# Mutating an antibody against the TFIID subunit 14 YEATS domain

Our target was the YEATS domain of *Schizosaccharomyces pombe* transcription initiation factor TFIID subunit 14: MTTVKRTVRLITDQNVLPGGEAAVLNDQSFPVREWSIKLVCLNPQGEETDASFVDRVTYKLHPTFQNPTRTIRKPPFQIKEQGWGEFEMEIIIYYADKGGEHRFLHYLHFQQEHYHEDIELNINATRPGLLKALTAT

We started from this antibody Fv, numbered sequentially along each chain (H: heavy, L: light, target residues unprefixed): VH: QVQLVQSGAEVKKPGASVKVSCKASGYLDIDYLINWMRQAPGQGLEWMGWINNYNGKTKYADKFQGRVTFTLDTSISTAYMELSRLRSDDTAVYYCARTPGLQPILQYWGQGTLVTVSS VL: DVVMTQSPLSLPVTLGQPASISCRSSQSFDESSGLRYLHWYLQKPGQSPQLLIYKVSDRASGVPDRFSGSGSGTDFTLKISRVEAEDVGVYYCMQNGKGPPTFGQGTKLEIK

Structure prediction before any mutation:
């Protein structure tokens, strides 16, 4: 059994859109925001790199979103959306070569325009393709 | 799982008022807008305004300003639309529709309430 | 207010053939607001409207991929690649990107 540690960074960006208080949403307590979330890996120097050992990331949004289960298959596994509310989502990181997954909860909040969370992954690297992807990063 | 159930059909005389209810279920603990639309027989859709489910704030379309009132009873998760001084051209199906709560999109619609105004 | 004008207003289509519905706005609403809030609804006979396409091109949950939306500025299009019997009804475009929400007058799709 080979366990490999990697640190990934979940990066959240959000801002109020220029017209976010207009139209049917003409209530200032409901400004429309654009937000995005992406996933990167940190190398030993703390630099952001592609998480090439990740096959896909699934974002399970609040059930009131259209198509609330979103799967992104290319680094940096970015999701973008527009909305006015804060909510908790489940994020699932699937490792290459069917090597398992990591699940966690993320609270989307609008207190900062840019923020991140660093997550230490303990990866069971017994699958050959996963081990290869981990040693290439 | 979001549902909107409206009150039944009504027949009114000109000059009367009508009050249509819209009971919401599903994800009631987030802010959303209940919008009201109407559709005259064989015609398109017309927006009447909205009410915020959390703070009770309202916005009325200019055409209906002064004749329409939106209210809430939060204890039973129900929004109301009251239209006064009814005319024969107010005959329509009245719809409530809800945003999903986190996006400004009219996704969930009630089944409609036919209001017939006839002398 | 932004006036939404649909064409055609009546659309007879042979089963299995493509269909296209146009929606034109009296003014641009997506650049000034930052919101591309042009939506398409289908009202099947005897039913309430149901969301089909939102934000110009995004399909609502459960909507088949034969439906697609496109456009920018003042010109927007809904396309059905292969019309099926369950597609019968009245199609509405709607904007909520600028001023009060406004609907197109509707396009009645029928099988001929």
């Amino acid at each position: 059994m080979t366990t490999v540690k990697r640190t990934v960074r979940l990066i959240t960006d959000q801002n109020v859109l220029p017209g976010g208080e207009a139209a049917v949403l003409n209530d200032q307590s409901f400004p429309v925001r654009e937000w995005s979330i992406k996933l990167v890996c940190l190398n030993p120097q703390g630099e952001e790199t592609d998480a090439s050992f990740v096959d896909r990331v699934t974002y399970k949004l609040h059930p009131t979103f259209q198509n609330p289960t979103r799967t992104i298959r290319k680094p940096p596994f970015q999701i973008k959306e527009q909305g006015w509310g804060e909510f908790e989502m489940e994020i699932i990181i699937y490792y290459a070569d069917k090597g398992g997954e990591h699940r966690f909860l993320h609270y989307l909040h609008f207190q900062q325009e840019h923020y991140h969370e660093d997550i230490e992954l303990n990866i069971n690297a017994t699958r050959p393709g996963l081990l290869k992807a981990l040693t290439a990063t | 799982q979001v549902q909107l159930v409206q009150s039944g059909a009504e027949v009114k005389k000109p000059g009367a008022s009508v009050k249509v209810s819209c009971k919401a279920s599903g994800y009631l603990d987030i802010d959303y807008l209940i919008n009201w639309m109407r559709q005259a027989p064989g015609q398109g859709l017309e927006w009447m305004g909205w009410i915020n489910n959390y703070n009770g704030k309202t916005k009325y379309a200019d055409k209906f300003q002064g004749r329409v009132t939106f209210t809430l009873d939060t204890s039973i998760s129900t929004a109301y639309m009251e239209l006064s001084r009814l005319r024969s051209d107010d005959t329509a199906v009245y719809y409530c529709a809800r945003t999903p709560g986190l996006q400004p999109i009219l996704q969930y619609w009630g089944q409609g309430t036919l209001v017939t105004v006839s002398s | 207010d932004v006036v939404m004008t649909q064409s055609p207003l009546s659309l007879p289509v042979t089963l299995g053939q493509p269909a296209s519905i146009s929606c034109r706005s009296s003014q641009s609403f997506d650049e000034s607001s930052g919101l591309r809030y042009l939506h398409w609804y289908l009202q099947k006979p005897g039913q309430s409207p149901q969301l089909l396409i939102y934000k110009v091109s995004d399909r609502a949950s459960g909507v088949p991929d034969r439906f697609s939306g496109s456009g920018s500025g003042t010109d927007f299009t809904l396309k059905i690649s292969r019309v099926e019997a369950e597609d019968v009804g009245v199609y509405y475009c709607m904007q909520n990107g600028k001023g009060p929400p406004t609907f197109g007058q509707g396009t009645k799709l029928e099988i001929k």

Every structure and binding effect you will meet here was computed, and none was tested experimentally.

## 1. H:Pro100 and L:Gly99

With H:proline 100 to aspartate and L:glycine 99 to serine in place, predicted engagement was probably worse than for the starting baseline. H:Asp100 hydrogen-bonded to Thr64 through its side chain instead of its backbone, and L:Ser99 settled against Val24, but H:Trp50 lost its bond to Val24's backbone. Neither mutation was kept.

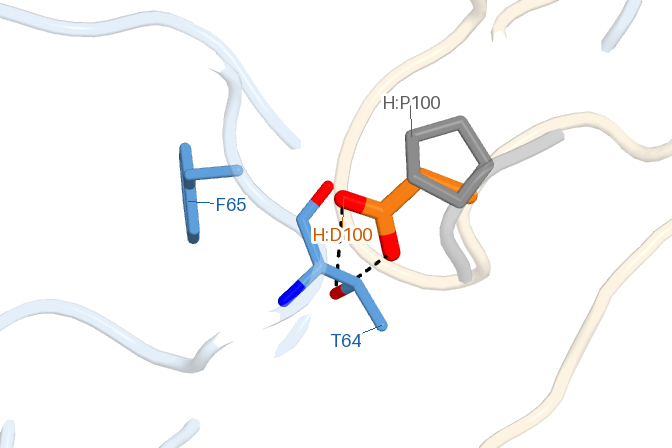
Here is H:proline 100 to aspartate, with the old side chain gray, the new one orange, and target Thr64 and Phe65 blue. In every panel, a dashed line is a polar contact in that particular model; the description keeps to bonds found in a majority of the models.

## 2. H:Tyr32, H:Gln103 and L:Ser33

When the mutations were H:tyrosine 32 to phenylalanine, H:glutamine 103 to leucine and L:serine 33 to threonine, predicted binding went down. H:Leu103 could not make glutamine's hydrogen bonds to Glu81 and Gln82. L:Thr33 exchanged a backbone bond to Gly19 for contact with Leu17 and Pro18, while H:Phe32 only grazed Trp84. The lost polar contacts may have mattered, and the baseline stood.

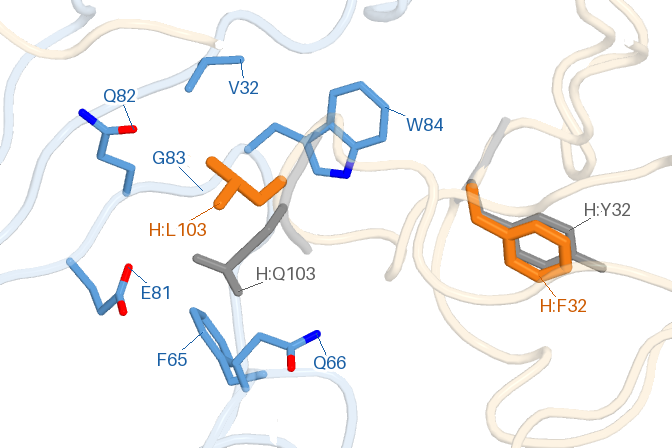
H:glutamine 103 to leucine and H:tyrosine 32 to phenylalanine appear with Glu81, Gln82 and Trp84.

## 3. H:Pro100, H:Gly101 and L:Ser33

With H:proline 100 to aspartate, H:glycine 101 to proline and L:serine 33 to aspartate, the modelled hold tightened. H:Pro101 lay against Trp84 and bonded backbone to backbone with Trp84 and Gly85, although H:Leu102 lost its own bond to Trp84. Perhaps that arrangement outweighed H:Asp100's fainter contact with Thr64 and L:Asp33's approach to the like-charged Glu34. All three entered the baseline together.

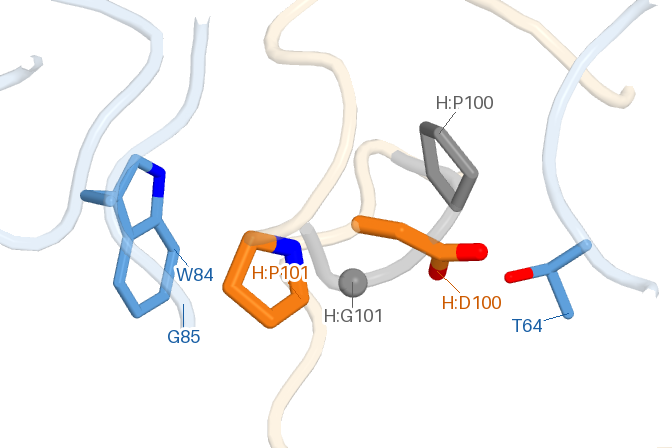
H:glycine 101 to proline and H:proline 100 to aspartate appear with Thr64, Trp84 and Gly85.

## 4. H:Thr99

For predicted binding, H:threonine 99 to leucine was highly beneficial. Threonine had merely brushed Leu25, whereas leucine rested against Trp84. Here we could credit a single mutation, probably because a larger hydrophobic side chain covered the indole ring better. This became the baseline.

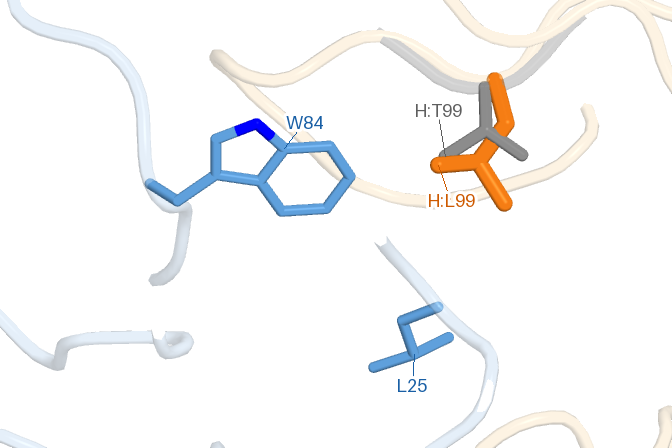
Here is H:threonine 99 to leucine, with Leu25 and Trp84.

## 5. L:Pro100

Predicted binding with L:proline 100 to tyrosine held about level. The ring made fuller contact with Val24, but H:Trp47 lost touch with that same residue, so the changes may have cancelled. The baseline kept proline.

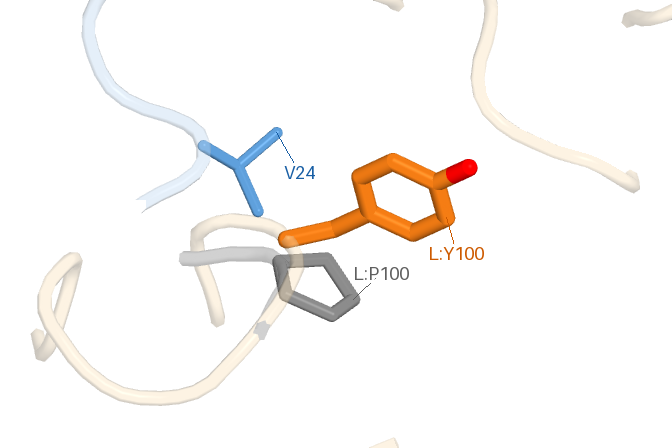
L:proline 100 to tyrosine appears beside Val24.

## 6. H:Tyr27

With H:tyrosine 27 to isoleucine in place, the modelled target was engaged about as well as by the baseline. Isoleucine lost His62 but still covered Pro63 and Thr64, suggesting that an aromatic ring was dispensable here. The mutation was not carried forward.

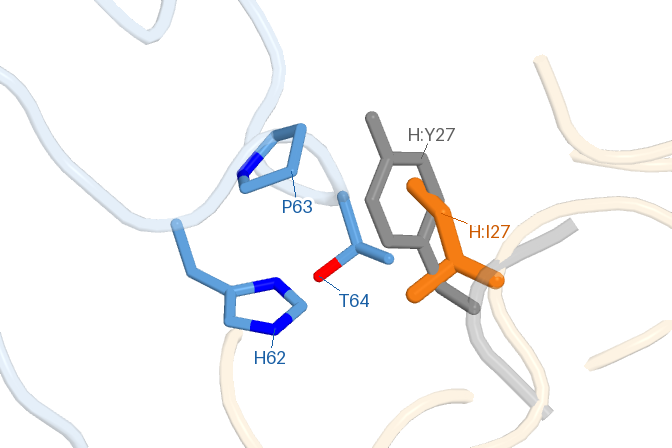
Here is H:tyrosine 27 to isoleucine, with His62, Pro63 and Thr64.

## 7. H:Leu102, H:Gln103 and L:Lys55

When the design combined H:leucine 102 to valine, H:glutamine 103 to glutamate and L:lysine 55 to tyrosine, predicted binding went down sharply. No reliable pose emerged, so consider what was at stake. H:Leu102 had nestled among His62, Phe65, Gly85 and Phe87, while Glu81 had hydrogen-bonded to H:Gln103 and formed a salt bridge with L:Lys55. Disturbing either patch could have hurt. The baseline stayed.

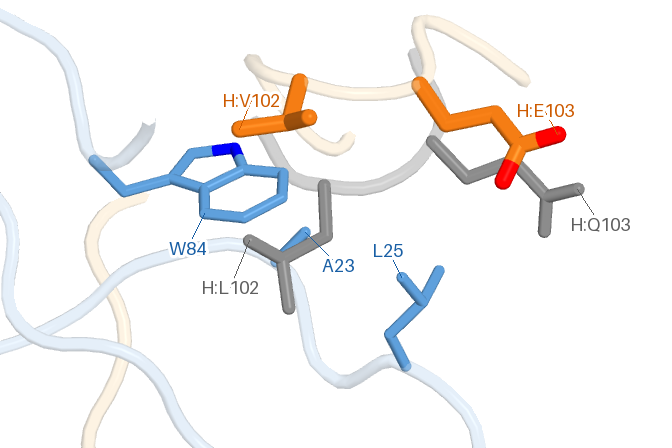
H:leucine 102 to valine and H:glutamine 103 to glutamate appear with Ala23, Leu25 and Trp84, the old binder overlaid on the new pose.

## 8. H:Gln107 and L:Ser61

With H:glutamine 107 to methionine and L:serine 61 to leucine, the predicted hold loosened. Both positions still touched Gln66, but their side-chain hydrogen bonds to it disappeared, along with those to the backbones of Thr64 and Asn67. This target loop apparently preferred polar partners, and neither mutation was retained.

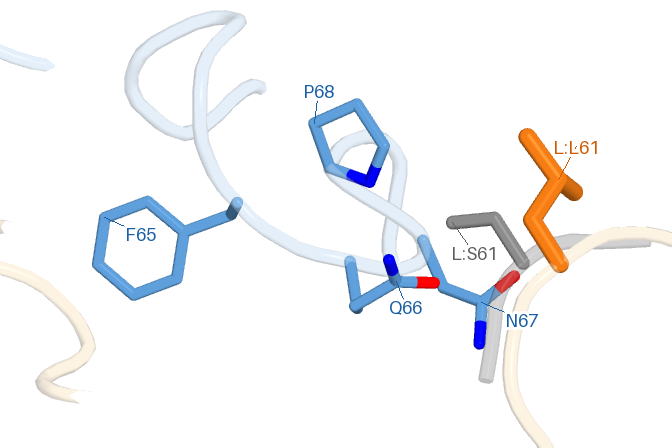
Here is L:serine 61 to leucine, beside Gln66 and Asn67.

## 9. L:Ser61

Computed binding with L:serine 61 to glutamine held roughly steady. Like leucine, glutamine bonded to Gln66 only through its own backbone, but it also preserved the hydrogen bond to Asn67's backbone. That may explain the tolerance, though leucine was never tried alone. The baseline kept serine.

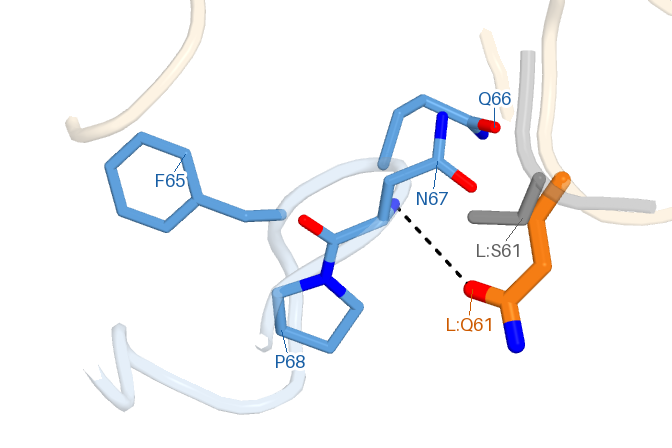
L:serine 61 to glutamine appears beside Gln66 and Asn67.

## 10. H:Pro101 and H:Gln103

For predicted binding, H:proline 101 to glycine with H:glutamine 103 to glutamate was slightly beneficial. Glycine kept the backbone bonds to Trp84 and Gly85, so those did not require proline. Glutamate gained a salt bridge with Arg70, but replaced a hydrogen bond to Glu81 with a close approach of like charges, perhaps limiting the gain. This became the baseline.

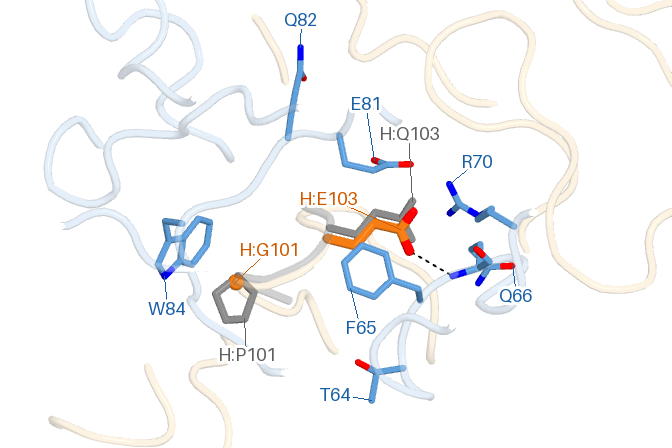
H:glutamine 103 to glutamate and H:proline 101 to glycine appear with Arg70, Glu81 and Trp84.

## 11. H:Gly101, H:Glu103 and H:Pro104

With H:glycine 101 to proline, H:glutamate 103 to glutamine and H:proline 104 to leucine in place, predicted engagement was far worse than the baseline's. Notice that the first two simply restored design 4, which had been only slightly behind, so the evidence pointed to H:Leu104. It still touched Gly83 and Trp84, trading Val24 for Leu25 and Val32. Those contacts hardly explained the drop; proline's rigidity may have supported the loop. Nothing was kept.

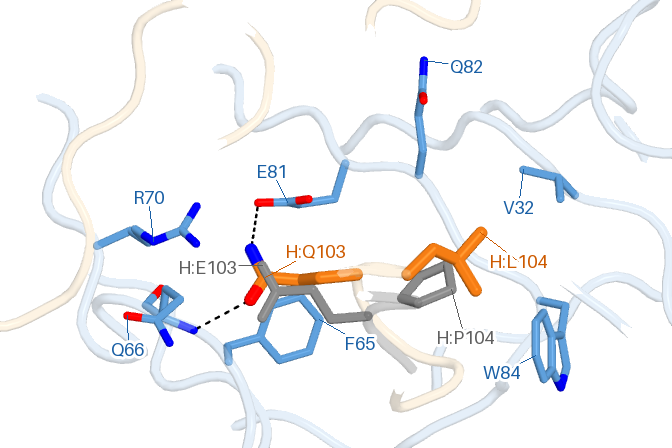
H:glutamate 103 to glutamine and H:proline 104 to leucine appear with Val32, Arg70, Glu81 and Trp84.

## 12. H:Tyr27 and H:Asp31

After H:tyrosine 27 to asparagine and H:aspartate 31 to tryptophan, predicted binding went down steeply, leaving no trustworthy pose. H:Tyr27 had covered His62, Pro63 and Thr64, and H:Asp31 had hydrogen-bonded to Trp84. Lost packing or crowding by the bulky tryptophan could have been responsible. The baseline stood.

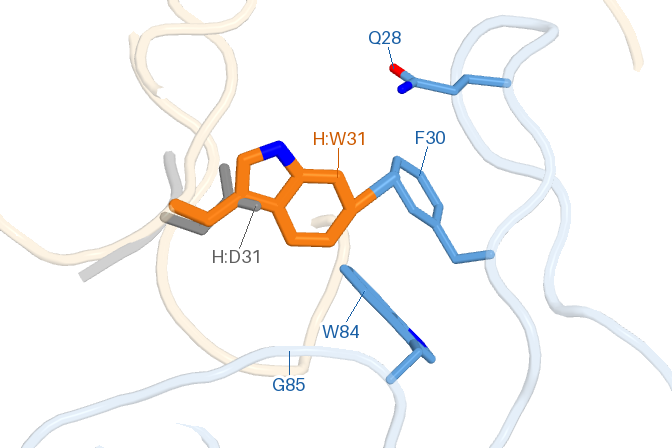
H:aspartate 31 to tryptophan appears with Phe30 and Trp84, the old binder overlaid on the new pose.

## 13. H:Asn52, H:Gly101 and H:Pro104

With H:asparagine 52 to histidine, H:glycine 101 to alanine and H:proline 104 to leucine, the modelled hold loosened greatly, and the binder's placement became uncertain. H:Asn52 had only skimmed Phe30, while the other two had engaged Trp84. Design 11 made H:Leu104 a suspect, without clearing its companions. All were dropped.

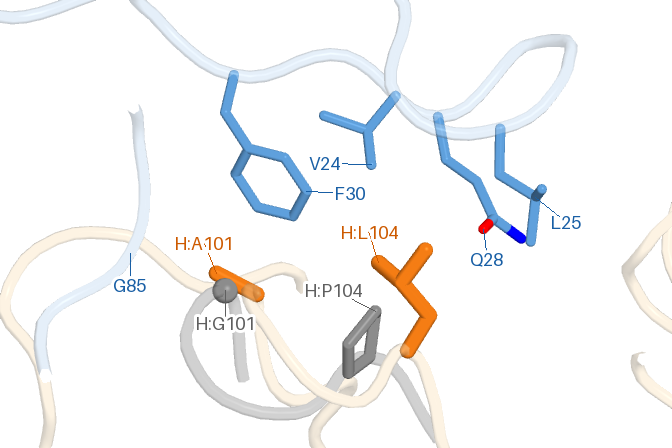
H:proline 104 to leucine and H:glycine 101 to alanine appear with Val24, Leu25 and Gly85, the old binder overlaid on the new pose.

## 14. L:Phe29

Predicted binding with L:phenylalanine 29 to leucine worsened dramatically. Contacts offered no explanation, since phenylalanine had no consistent target partner and the variant had no dependable pose. The ring may have braced its own loop from within, and the baseline kept it.

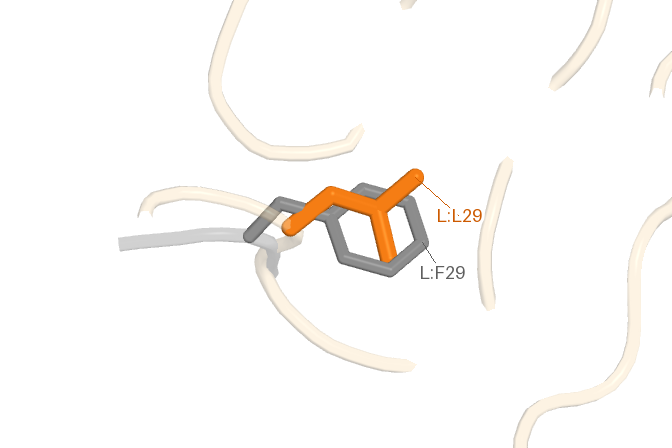
L:phenylalanine 29 to leucine appears with the old binder overlaid on the new pose and no target residue near enough to draw.

## 15. H:Ile30

For predicted binding, H:isoleucine 30 to threonine was essentially neutral. The smaller side chain kept His62 and released Thr64, which H:Asp100 picked up, possibly compensating. The baseline was unchanged.

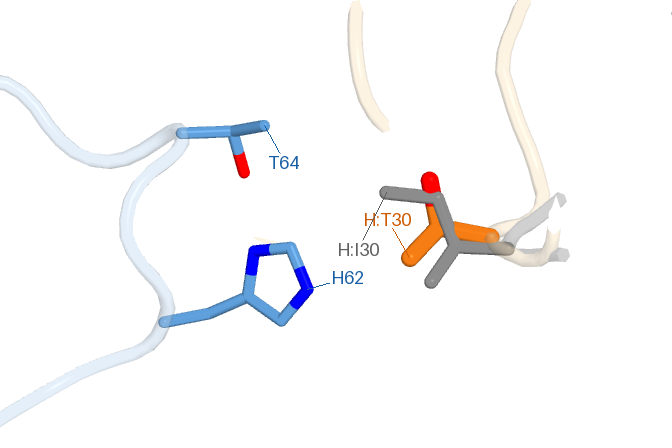
Here is H:isoleucine 30 to threonine, with His62 and Thr64.

## What this target wanted

So the best overall was design 10, predicted to bind far better than the start: VH: QVQLVQSGAEVKKPGASVKVSCKASGYLDIDYLINWMRQAPGQGLEWMGWINNYNGKTKYADKFQGRVTFTLDTSISTAYMELSRLRSDDTAVYYCARLDGLEPILQYWGQGTLVTVSS VL: DVVMTQSPLSLPVTLGQPASISCRSSQSFDESDGLRYLHWYLQKPGQSPQLLIYKVSDRASGVPDRFSGSGSGTDFTLKISRVEAEDVGVYYCMQNGKGPPTFGQGTKLEIK

It carried H:threonine 99 to leucine, H:proline 100 to aspartate, H:glutamine 103 to glutamate and L:serine 33 to aspartate.

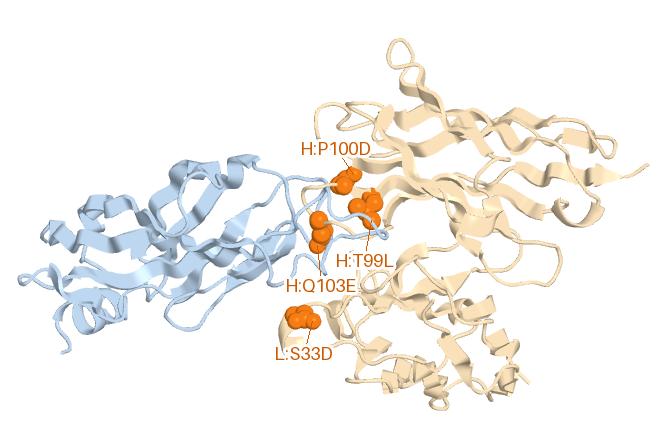
The whole final complex shows the target pale blue, the binder pale orange, and side chains differing from the start as orange spheres.

What should you take away? The predictions favored a heavy-chain loop fitted around Trp84, with hydrophobic leucine at H:99, proline at H:104, and a backbone at H:101 that paired with Trp84 and Gly85. Alongside, H:Leu102 met the aromatic patch of His62, Phe65 and Phe87.

Around that core, they favored polar partners: H:Glu103 for Arg70, though a glutamine design came close, L:Lys55 for Glu81, and hydrogen-bonding side chains at H:107 and L:61 for the loop around Gln66. Isoleucine at H:27, threonine at H:30 and tyrosine at L:100 were tolerated without gain.

The predictions argued against leucine at H:104 or L:29, even though the latter position lay off the interface. They also disfavored combinations that made those polar partners hydrophobic, shortened H:Leu102, or paired a small polar H:27 with a bulky H:31.